The target is a PTS EIIA type-2 domain-containing protein from Spirochaetales.

Target sequence: MINFETILKPSCAAVRVAAANKDEALEATVRLLASGGKVSDPAKLLEDIRAREKLSSTGIGEGVAVPHALCEAIPETVLAVLRLAEPVDFGAIDGSPVDLIFMMAGPRGETTLHLKLLSKLARLLHDEEFRKAARAAPDGDALARLLFERD

Starting minibinder: RRVLEELVKRSEKGMAALLTFYIDKDEDTGYEVHFAPVGFTDPKEAEPTSITLKQGPNETPEALLRFALKIYDLLWIVIKNS

Computed backbone of the complex, before any changes:
């Protein structure tokens, strides 16, 4: 079974990231994900993330968004976790602005794995105590460890 | 145990994916919503991912259902566009 440790490099977790709006937040998160070295075409990934986001917002409420895409530029499933310095409007289902972003990208043809990991992530993000701890994390390393411990 | 669920069948060029969910009441923790993307086209992946969302101590049943339906929509969009 694939765990969060497998798909999230600690260097792809960051806190207090500046972004003025949803589009900048997505760009910053793609940049963070790409810093892990497994995104061969960051511009293509951003294009695919934006296209997915246009279908319906991935803002799932309580200040959390889960942008995701199956993308040919992604050789294996990867995750980035980002907390914004200031929340931004994401069109979330409950109207709340988003400050916690969990971006997942995976290769085309791995739909089942993508669904499994999104499901695991959604269960974790539903937990109020997890969200509270994520907002209190002092740095990206602490944020990544929180996911690893809760997996 | 109650099943509050619209059974939704999705089809994609020779593949079938079935997303189901139901609500059950746990005597100690309140409501739970169970759902899974089932009906995989590859038997080797026959253990579908299921998710159980337990009602939080400060969460209304309505908020739990709203969250569950949003997650259902996210998973469905992945299936539809895969």

All structures and binding outcomes here are computed, not measured.

## Step 1: Adding a hydroxyl

The binder's Phe67 rests against target Ile60 and His126. With Lys54→Arg + Phe67→Tyr + Asp73→Glu + Ser82→Ala, is binding tightened or loosened?

Prediction: Seemingly neither, so the starting design stays. Tyr67 keeps the packing and hydrogen-bonds to the target backbone at Ala122 and His126, while Glu73 bonds to target Ser56. New hydrogen bonds may only repay the cost of displacing water.

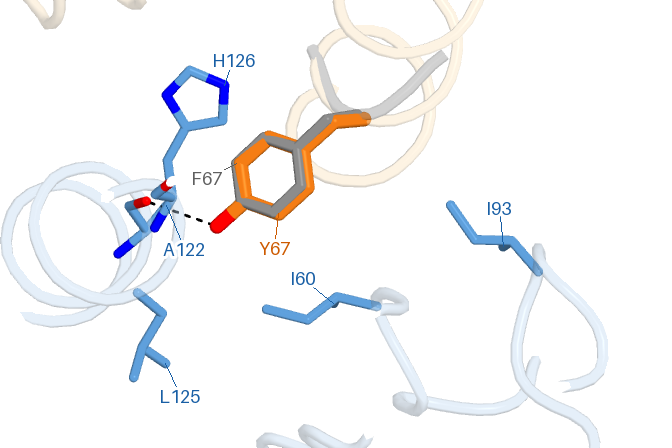
Phe67→Tyr, with the old side chain gray, the new one orange, and target residues including Ile60, Ala122 and His126 blue. The close-ups each come from a single predicted structure, whose polar contacts are dashed; the discussion ignores those that don't recur across predictions.

## Step 2: A more polar helix

On the binder's helix, Leu75 and Val78 meet target Leu115, and Lys70 hydrogen-bonds to the backbone of target Ser57. Would Lys70→Asn + Leu75→Asp + Val78→Asn + Ser82→Gly tighten or loosen the grip?

Prediction: Loosen it greatly, leaving no reliable pose. Polar groups probably suit this greasy patch poorly.

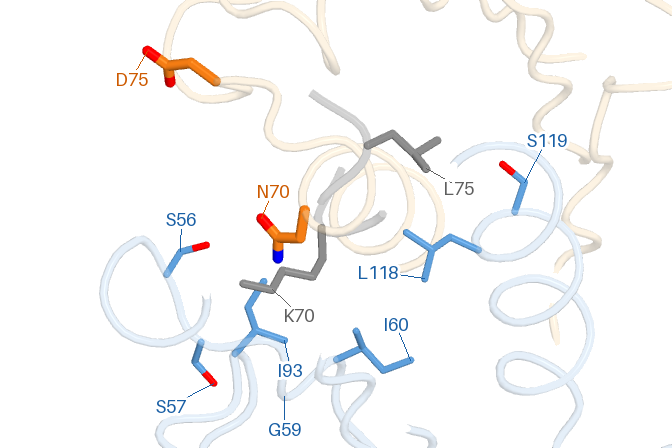
Lys70→Asn + Leu75→Asp, overlaid on the earlier pose near target Ser57, Ile60 and Leu118.

## Step 3: Trading rings

Binder Phe40 touches target Thr112, and Leu75 touches target Leu115. Is Phe40→Ile + Leu75→Phe a gain-of-affinity change?

Prediction: No, it reduces affinity. Phe75 adds target Leu118 and Ser119, but Ile40 only grazes the surface, and contacts with target Ile93, Arg123 and Glu128 drop away elsewhere. The bulkier helix may sit differently.

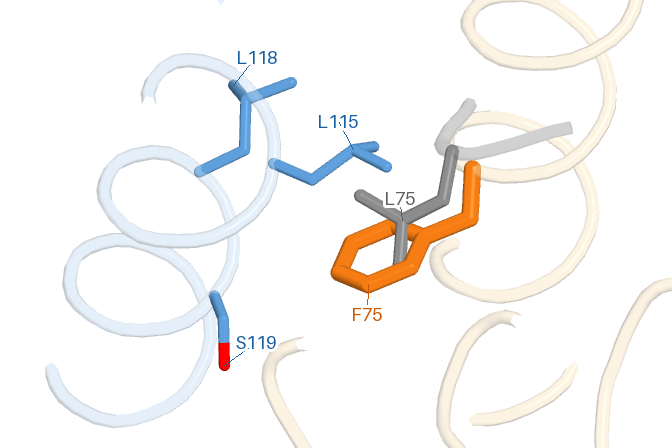
Leu75→Phe beside target Leu115, Leu118 and Ser119.

## Step 4: Strand and helix together

Binder Ile51 and Leu53 lie against target Arg123, and Arg66 against target Ile93. With Ile51→Phe + Leu53→Pro + Arg66→Ala + Phe67→Tyr, is binding tightened or loosened?

Prediction: Loosened, by the look of it. Phe51 still packs, but Pro53 merely brushes target His126 and Ala66 loses contact. Tyr67 was tolerated in step 1, so suspicion falls on the others, including proline, which fits strands poorly.

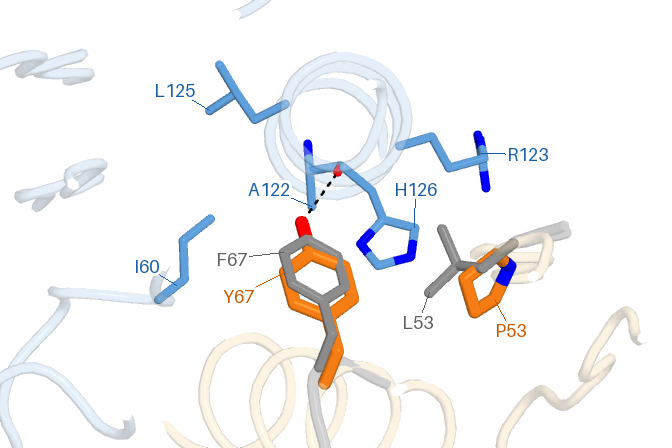
Phe67→Tyr + Leu53→Pro near target Ile60, Arg123 and His126.

## Step 5: Two loop glutamates

Binder Glu59 hydrogen-bonds to target His126, while Glu45 has no steady partner. Would Glu45→Lys + Glu59→Ser tighten or loosen the grip?

Prediction: Loosen it sharply. Neither new residue holds the target. The lost bond is a plausible cause, though the charge reversal at binder position 45 could also matter.

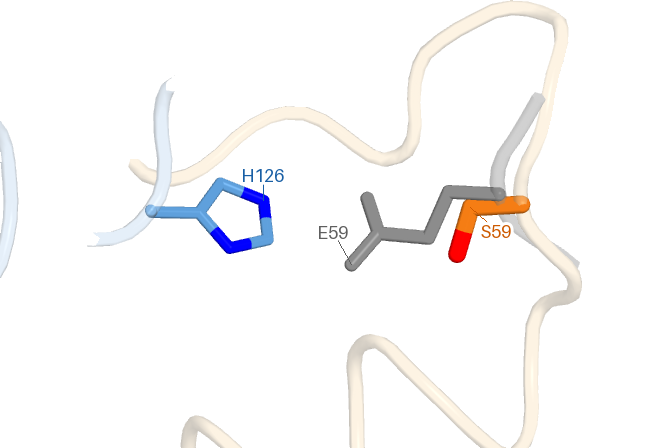
Glu59→Ser beside target His126.

## Step 6: Resizing side chains

Binder Phe67 spans target Ile60 and His126, and Leu74 covers target Thr58 and His68. Does Phe40→Tyr + Leu53→Met + Phe67→Trp + Leu74→Ala gain affinity?

Prediction: No, affinity falls. Trp67 reaches on to target Glu62 and Leu125, but Ala74 hardly makes contact and Met53 lets go of target Arg123. The larger ring apparently cannot offset packing lost elsewhere.

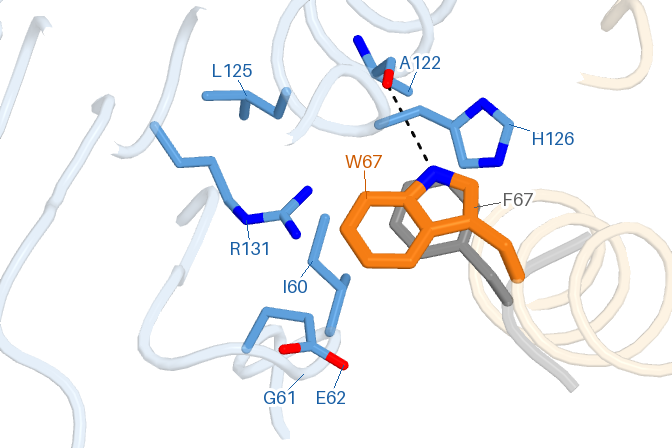
Phe67→Trp among target Ile60, Glu62, Leu125 and His126.

## Step 7: Moving leucines

Binder Ile51 contacts target Ser119 and Arg123, and Leu75 contacts target Leu115. With Glu47→Asp + Ile51→Leu + Leu64→Gly + Leu75→Ala, is binding tightened or loosened?

Prediction: Much loosened, it seems, with no dependable placement. Alanine removes hydrophobic bulk, and glycine may destabilize the helix.

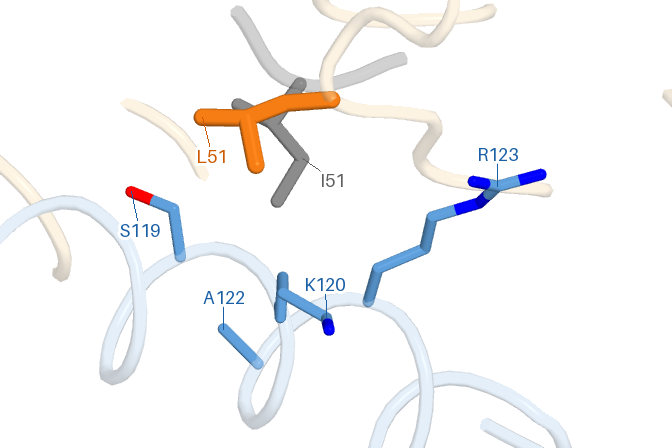
Ile51→Leu, overlaid on the earlier pose near target Ser119 and Arg123.

## Step 8: Small hydroxyl side chains

Binder Thr49 meets target Lys116, and Val78 meets target His114 and Leu115. Would Thr49→Ser + Val78→Thr tighten or loosen the grip?

Prediction: Loosen it. Ser49 keeps its partner, while Thr78 hydrogen-bonds to target Arg52 and His68 but leaves His114. Binder Asn58 also loses its bond to target Glu128. These losses may outweigh the new bonds.

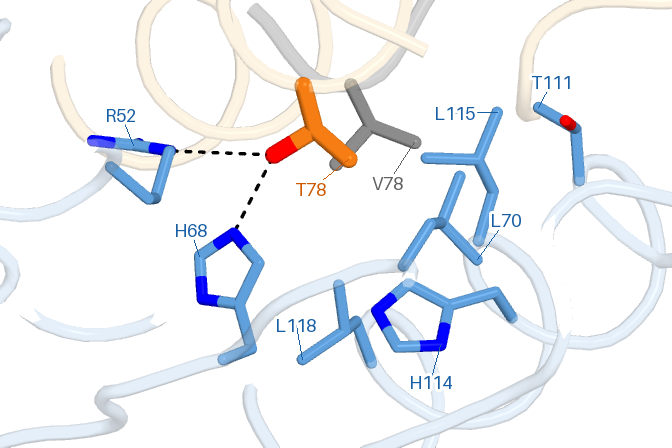
Val78→Thr near target Arg52, His68, His114 and Leu115.

## Step 9: Outlying glutamates

Binder Glu5, Glu6, Glu12 and Glu27 have no lasting contact with the target. Is Glu5→Leu + Glu6→Arg + Glu12→Pro + Glu27→Pro a gain-of-affinity change?

Prediction: Yes, affinity improves, and this becomes the best design so far, on which the next edits build. The new residues do not engage the target either, so contacts cannot explain it. Reduced negative charge or proline-stiffened loops might contribute.

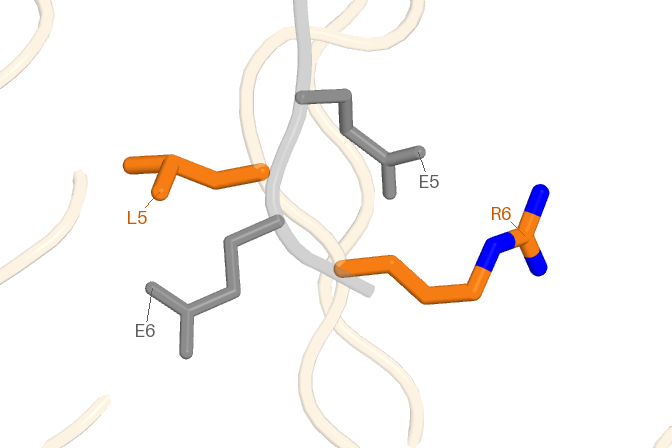
Glu5→Leu + Glu6→Arg, with the old binder overlaid on the new pose and no target residue nearby.

## Step 10: Two isoleucines

Binder Phe35 now touches target Ser119, and Leu74 touches target His68. With Phe35→Ile + Leu74→Ile, is binding tightened or loosened?

Prediction: Seemingly neither, so the pair is not kept. Ile35 loses contact, and Ile74 skims several target residues, including Val66 and His68. These positions appear to tolerate some hydrophobic reshaping.

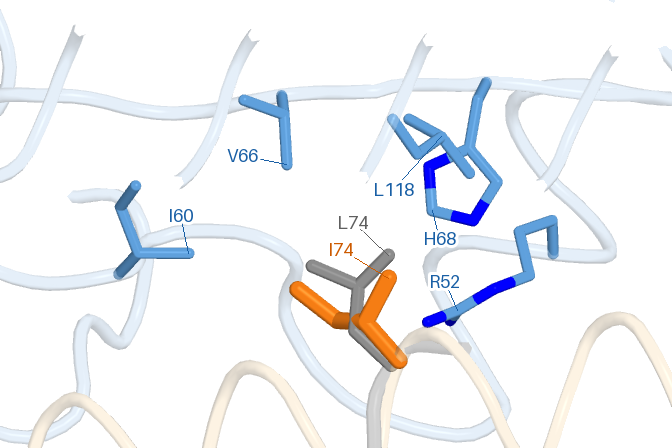
Leu74→Ile among target Arg52, Ile60, Val66, His68 and Leu118.

## Step 11: Like for like

Binder Lys70 bonds to the backbone of target Ser57, and Ile71 nestles against target Ile60 and Ala122. Would Lys70→Arg + Ile71→Leu tighten or loosen the grip?

Prediction: Loosen it. Arg70 bonds to the backbone of target Ile60 instead, and Leu71 retains only target Ala122. Charge and hydrophobicity are conserved, which suggests that shape matters here.

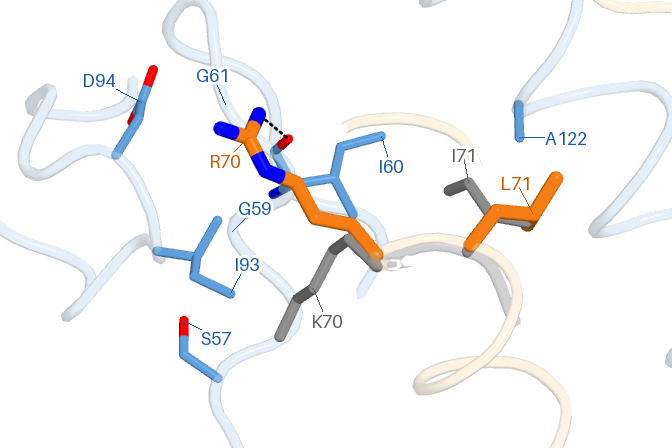
Lys70→Arg + Ile71→Leu near target Ser57, Ile60 and Ala122.

## Step 12: Rearranging charges

Binder Glu59 holds target His126, Leu75 meets target Leu115 and Leu118, and Ile77 meets target Arg52. Does Glu59→Ile + Asp73→Asn + Leu75→Lys + Ile77→Val gain affinity?

Prediction: No, affinity drops steeply, and the binder's position becomes uncertain. A charge among leucines and the loss of a hydrogen-bonding glutamate are both likely liabilities.

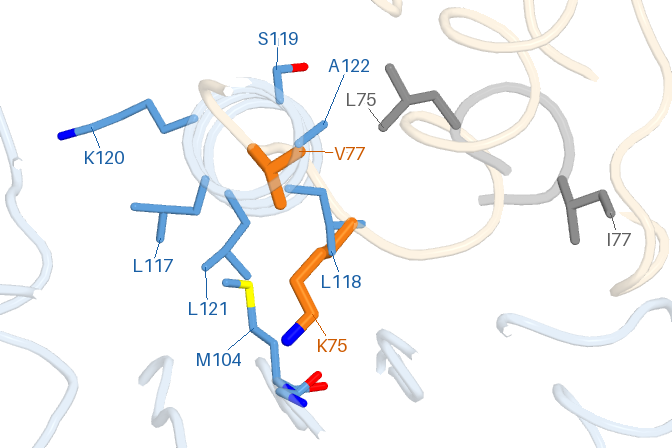
Leu75→Lys + Ile77→Val, overlaid on the earlier pose near target Leu118, Ser119 and Ala122.

## Step 13: A base and an acid

Binder Ile51 lies along target Ser119, Lys120 and Arg123, and Leu75 against target Leu115 and Leu118. With Ile51→Lys + Leu75→Asp, is binding tightened or loosened?

Prediction: Greatly loosened, by the look of it, and no convincing complex forms. Lysine would probably face like charges, and aspartate a hydrophobic surface.

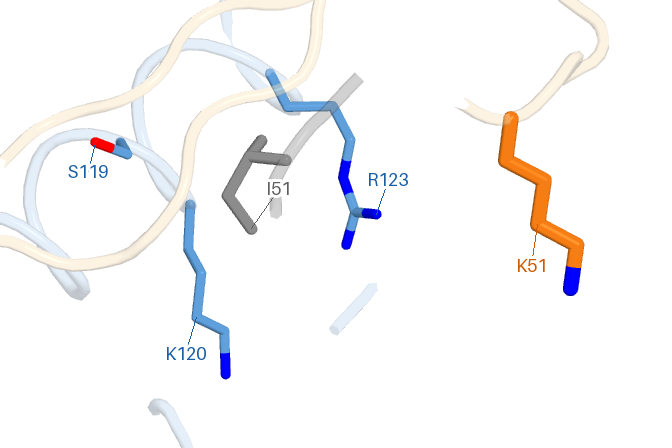
Ile51→Lys, overlaid on the earlier pose beside target Ser119, Lys120 and Arg123.

## Step 14: Across the interface

Binder Ile51 and Ile71 both press on the target helix around Ala122, while Ser82 touches target Thr111. Would Ile51→Thr + Asn58→Leu + Ile71→Leu + Ser82→Gly tighten or loosen the grip?

Prediction: Loosen it severely. There is no trustworthy pose to inspect, but altering both isoleucines may undermine the packing on that helix.

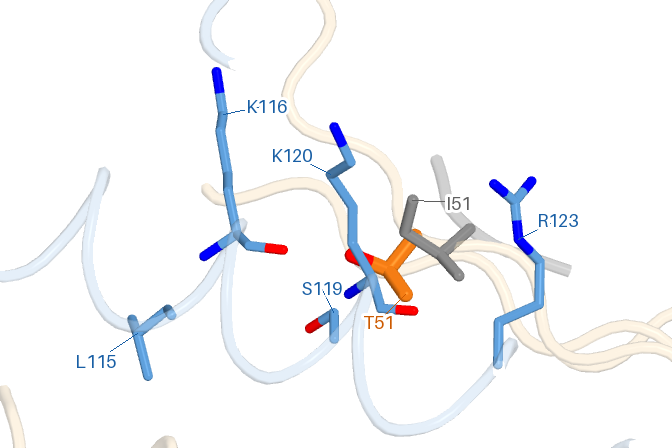
Ile51→Thr, overlaid on the earlier pose near target Ser119, Lys120 and Arg123.

## Step 15: Two phenylalanines

Binder Phe67 sits among target Ile60, Ala122 and His126, while Phe40 currently has no steady partner. Is Phe40→Met + Phe67→Asp a gain-of-affinity change?

Prediction: No, affinity falls a long way, and the pose is unresolved. A small, charged aspartate is probably a poor substitute for the ring's broad packing surface.

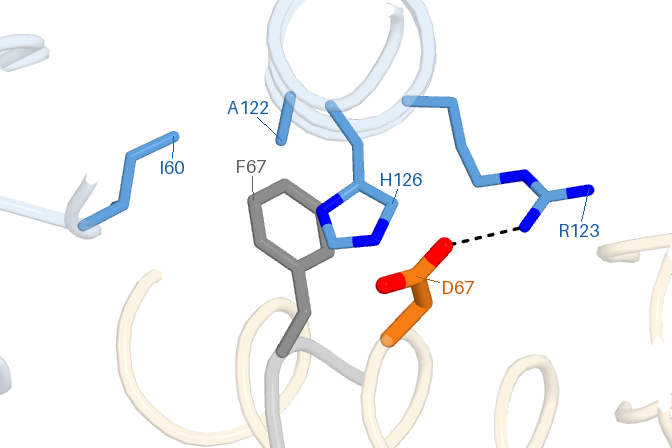
Phe67→Asp with target Ile60, Ala122, Arg123 and His126.

## Step 16: Tryptophan on the helix

Binder Lys70 lies across target Ile60 and Ile93 and bonds to Ser57, while Leu74 meets target His68. With Val38→Ile + Thr52→Asp + Lys70→Trp + Leu74→Ile, is binding tightened or loosened?

Prediction: Loosened, it appears. Trp70 keeps the packing but bonds to the backbone of target Gly59 instead, and Ile74 makes only glancing contacts. As in step 11, losing lysine's fit may be costly, though neither step isolates it.

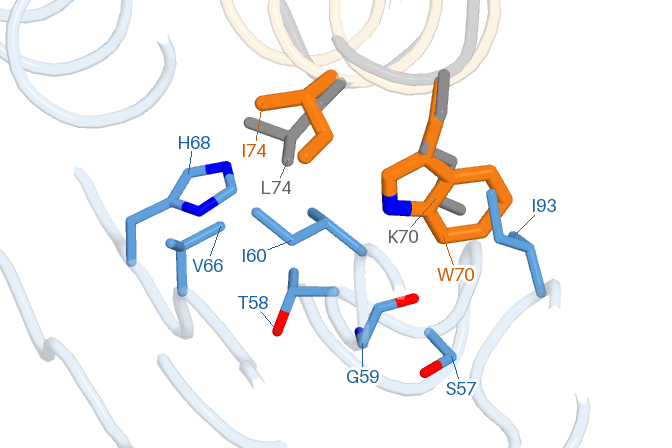
Lys70→Trp + Leu74→Ile near target Ser57, Gly59, Ile60 and His68.

## Step 17: Within the strands

Binder Leu18 has no steady target contact, and Pro37 just grazes target Lys116. Would Leu18→Phe + Pro37→Val tighten or loosen the grip?

Prediction: Tighten it substantially, making this the best design so far. Neither new residue holds the target, but binder Met15 gains target Thr111, and Phe40 settles onto target Thr112 and Leu115. The effect looks indirect: valine suits strands better than proline, and phenylalanine may improve internal packing.

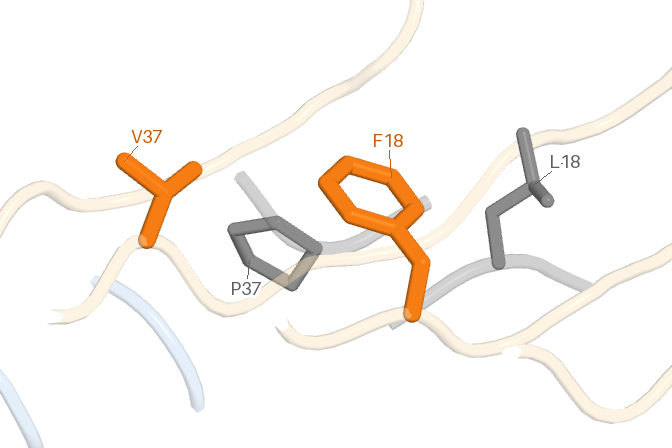
Pro37→Val + Leu18→Phe, with the old binder overlaid on the new pose and no target residue nearby.

## Step 18: The helix tip

Binder Val78 contacts target His114 and Leu115, and Asn81 brushes target Leu55. Does Val78→Thr + Asn81→His gain affinity?

Prediction: No, affinity is about unchanged, and the pair is dropped. Thr78 keeps only target Leu115, while His81 leans on target Leu55. A loss and a gain may cancel, or both may be minor.

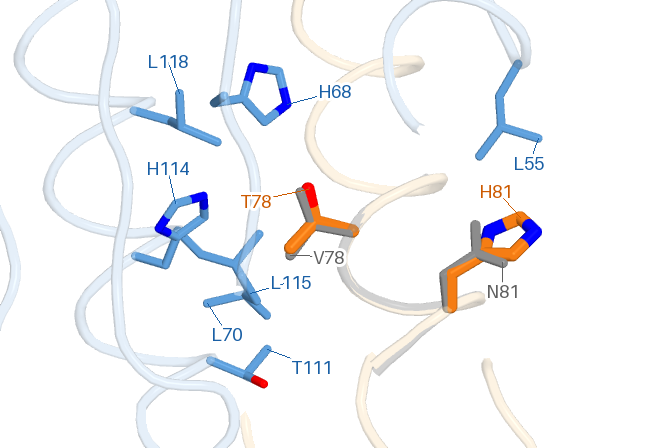
Val78→Thr + Asn81→His near target Leu55, His114 and Leu115.

## Step 19: Tyrosine in a new setting

Binder Phe67 touches target Ile60 and His126, and Asp73 now bonds to target Ser56. With Glu32→Leu + His34→Tyr + Phe67→Tyr + Asp73→Glu, is binding tightened or loosened?

Prediction: Seemingly neither, so none is kept. Leu32 and Tyr34 find no steady partner, Glu73 preserves the existing bond, and Tyr67 again bonds to the target backbone. As in step 1, the extra bonds appear to add little.

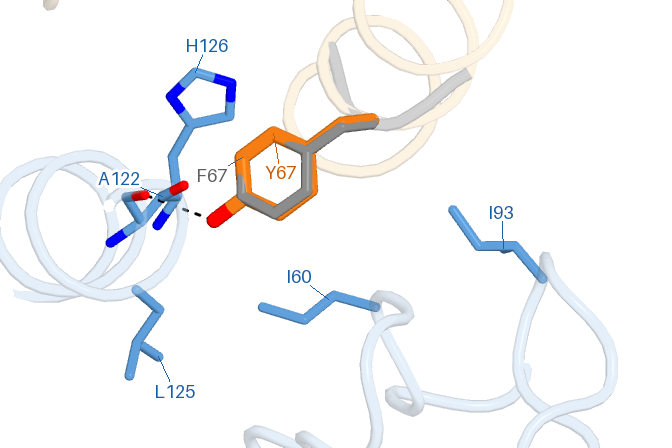
Phe67→Tyr among target Ile60, Ala122 and His126.

## What this target wants

The best design overall combines steps 9 and 17: Glu5→Leu + Glu6→Arg + Glu12→Pro + Leu18→Phe + Glu27→Pro + Pro37→Val. It is predicted to bind far better than the start, although none of these residues steadily touches the target.

Final sequence: RRVLLRLVKRSPKGMAAFLTFYIDKDPDTGYEVHFAVVGFTDPKEAEPTSITLKQGPNETPEALLRFALKIYDLLWIVIKNS

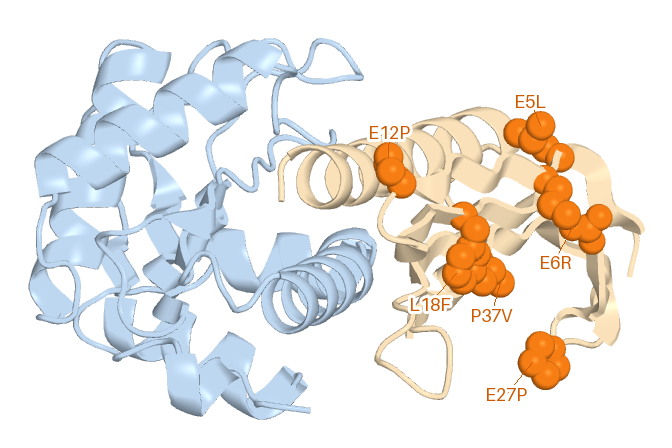
The final complex, with the target pale blue, the binder pale orange and the changed side chains as orange spheres.

The predictions favor a binder helix with a hydrophobic face: phenylalanine or tyrosine at 67 against target Ile60 and His126, isoleucine at 71 against target Ala122, and Leu75 and Val78 against target Leu115. Binder position 74 appears to accept leucine or isoleucine, while 70 does best as lysine, reaching the backbone of target Ser57.

On the binder's strands, they favor nonpolar Ile51 and Leu53 along target Arg123, and Phe40 on target Thr112 and Leu115. In its loops, they favor Glu59 bonding to target His126, and Glu45, which forms a salt bridge with target Lys116 in the final model.

Because the edits come in groups, each preference is an inference. Still, the predictions argue against charges at binder positions 51, 67 and 75, resizing Leu75, and adding proline to a strand or glycine to the helix. They favor keeping the contact residues and refining the scaffold behind them over simply adding hydrogen bonds.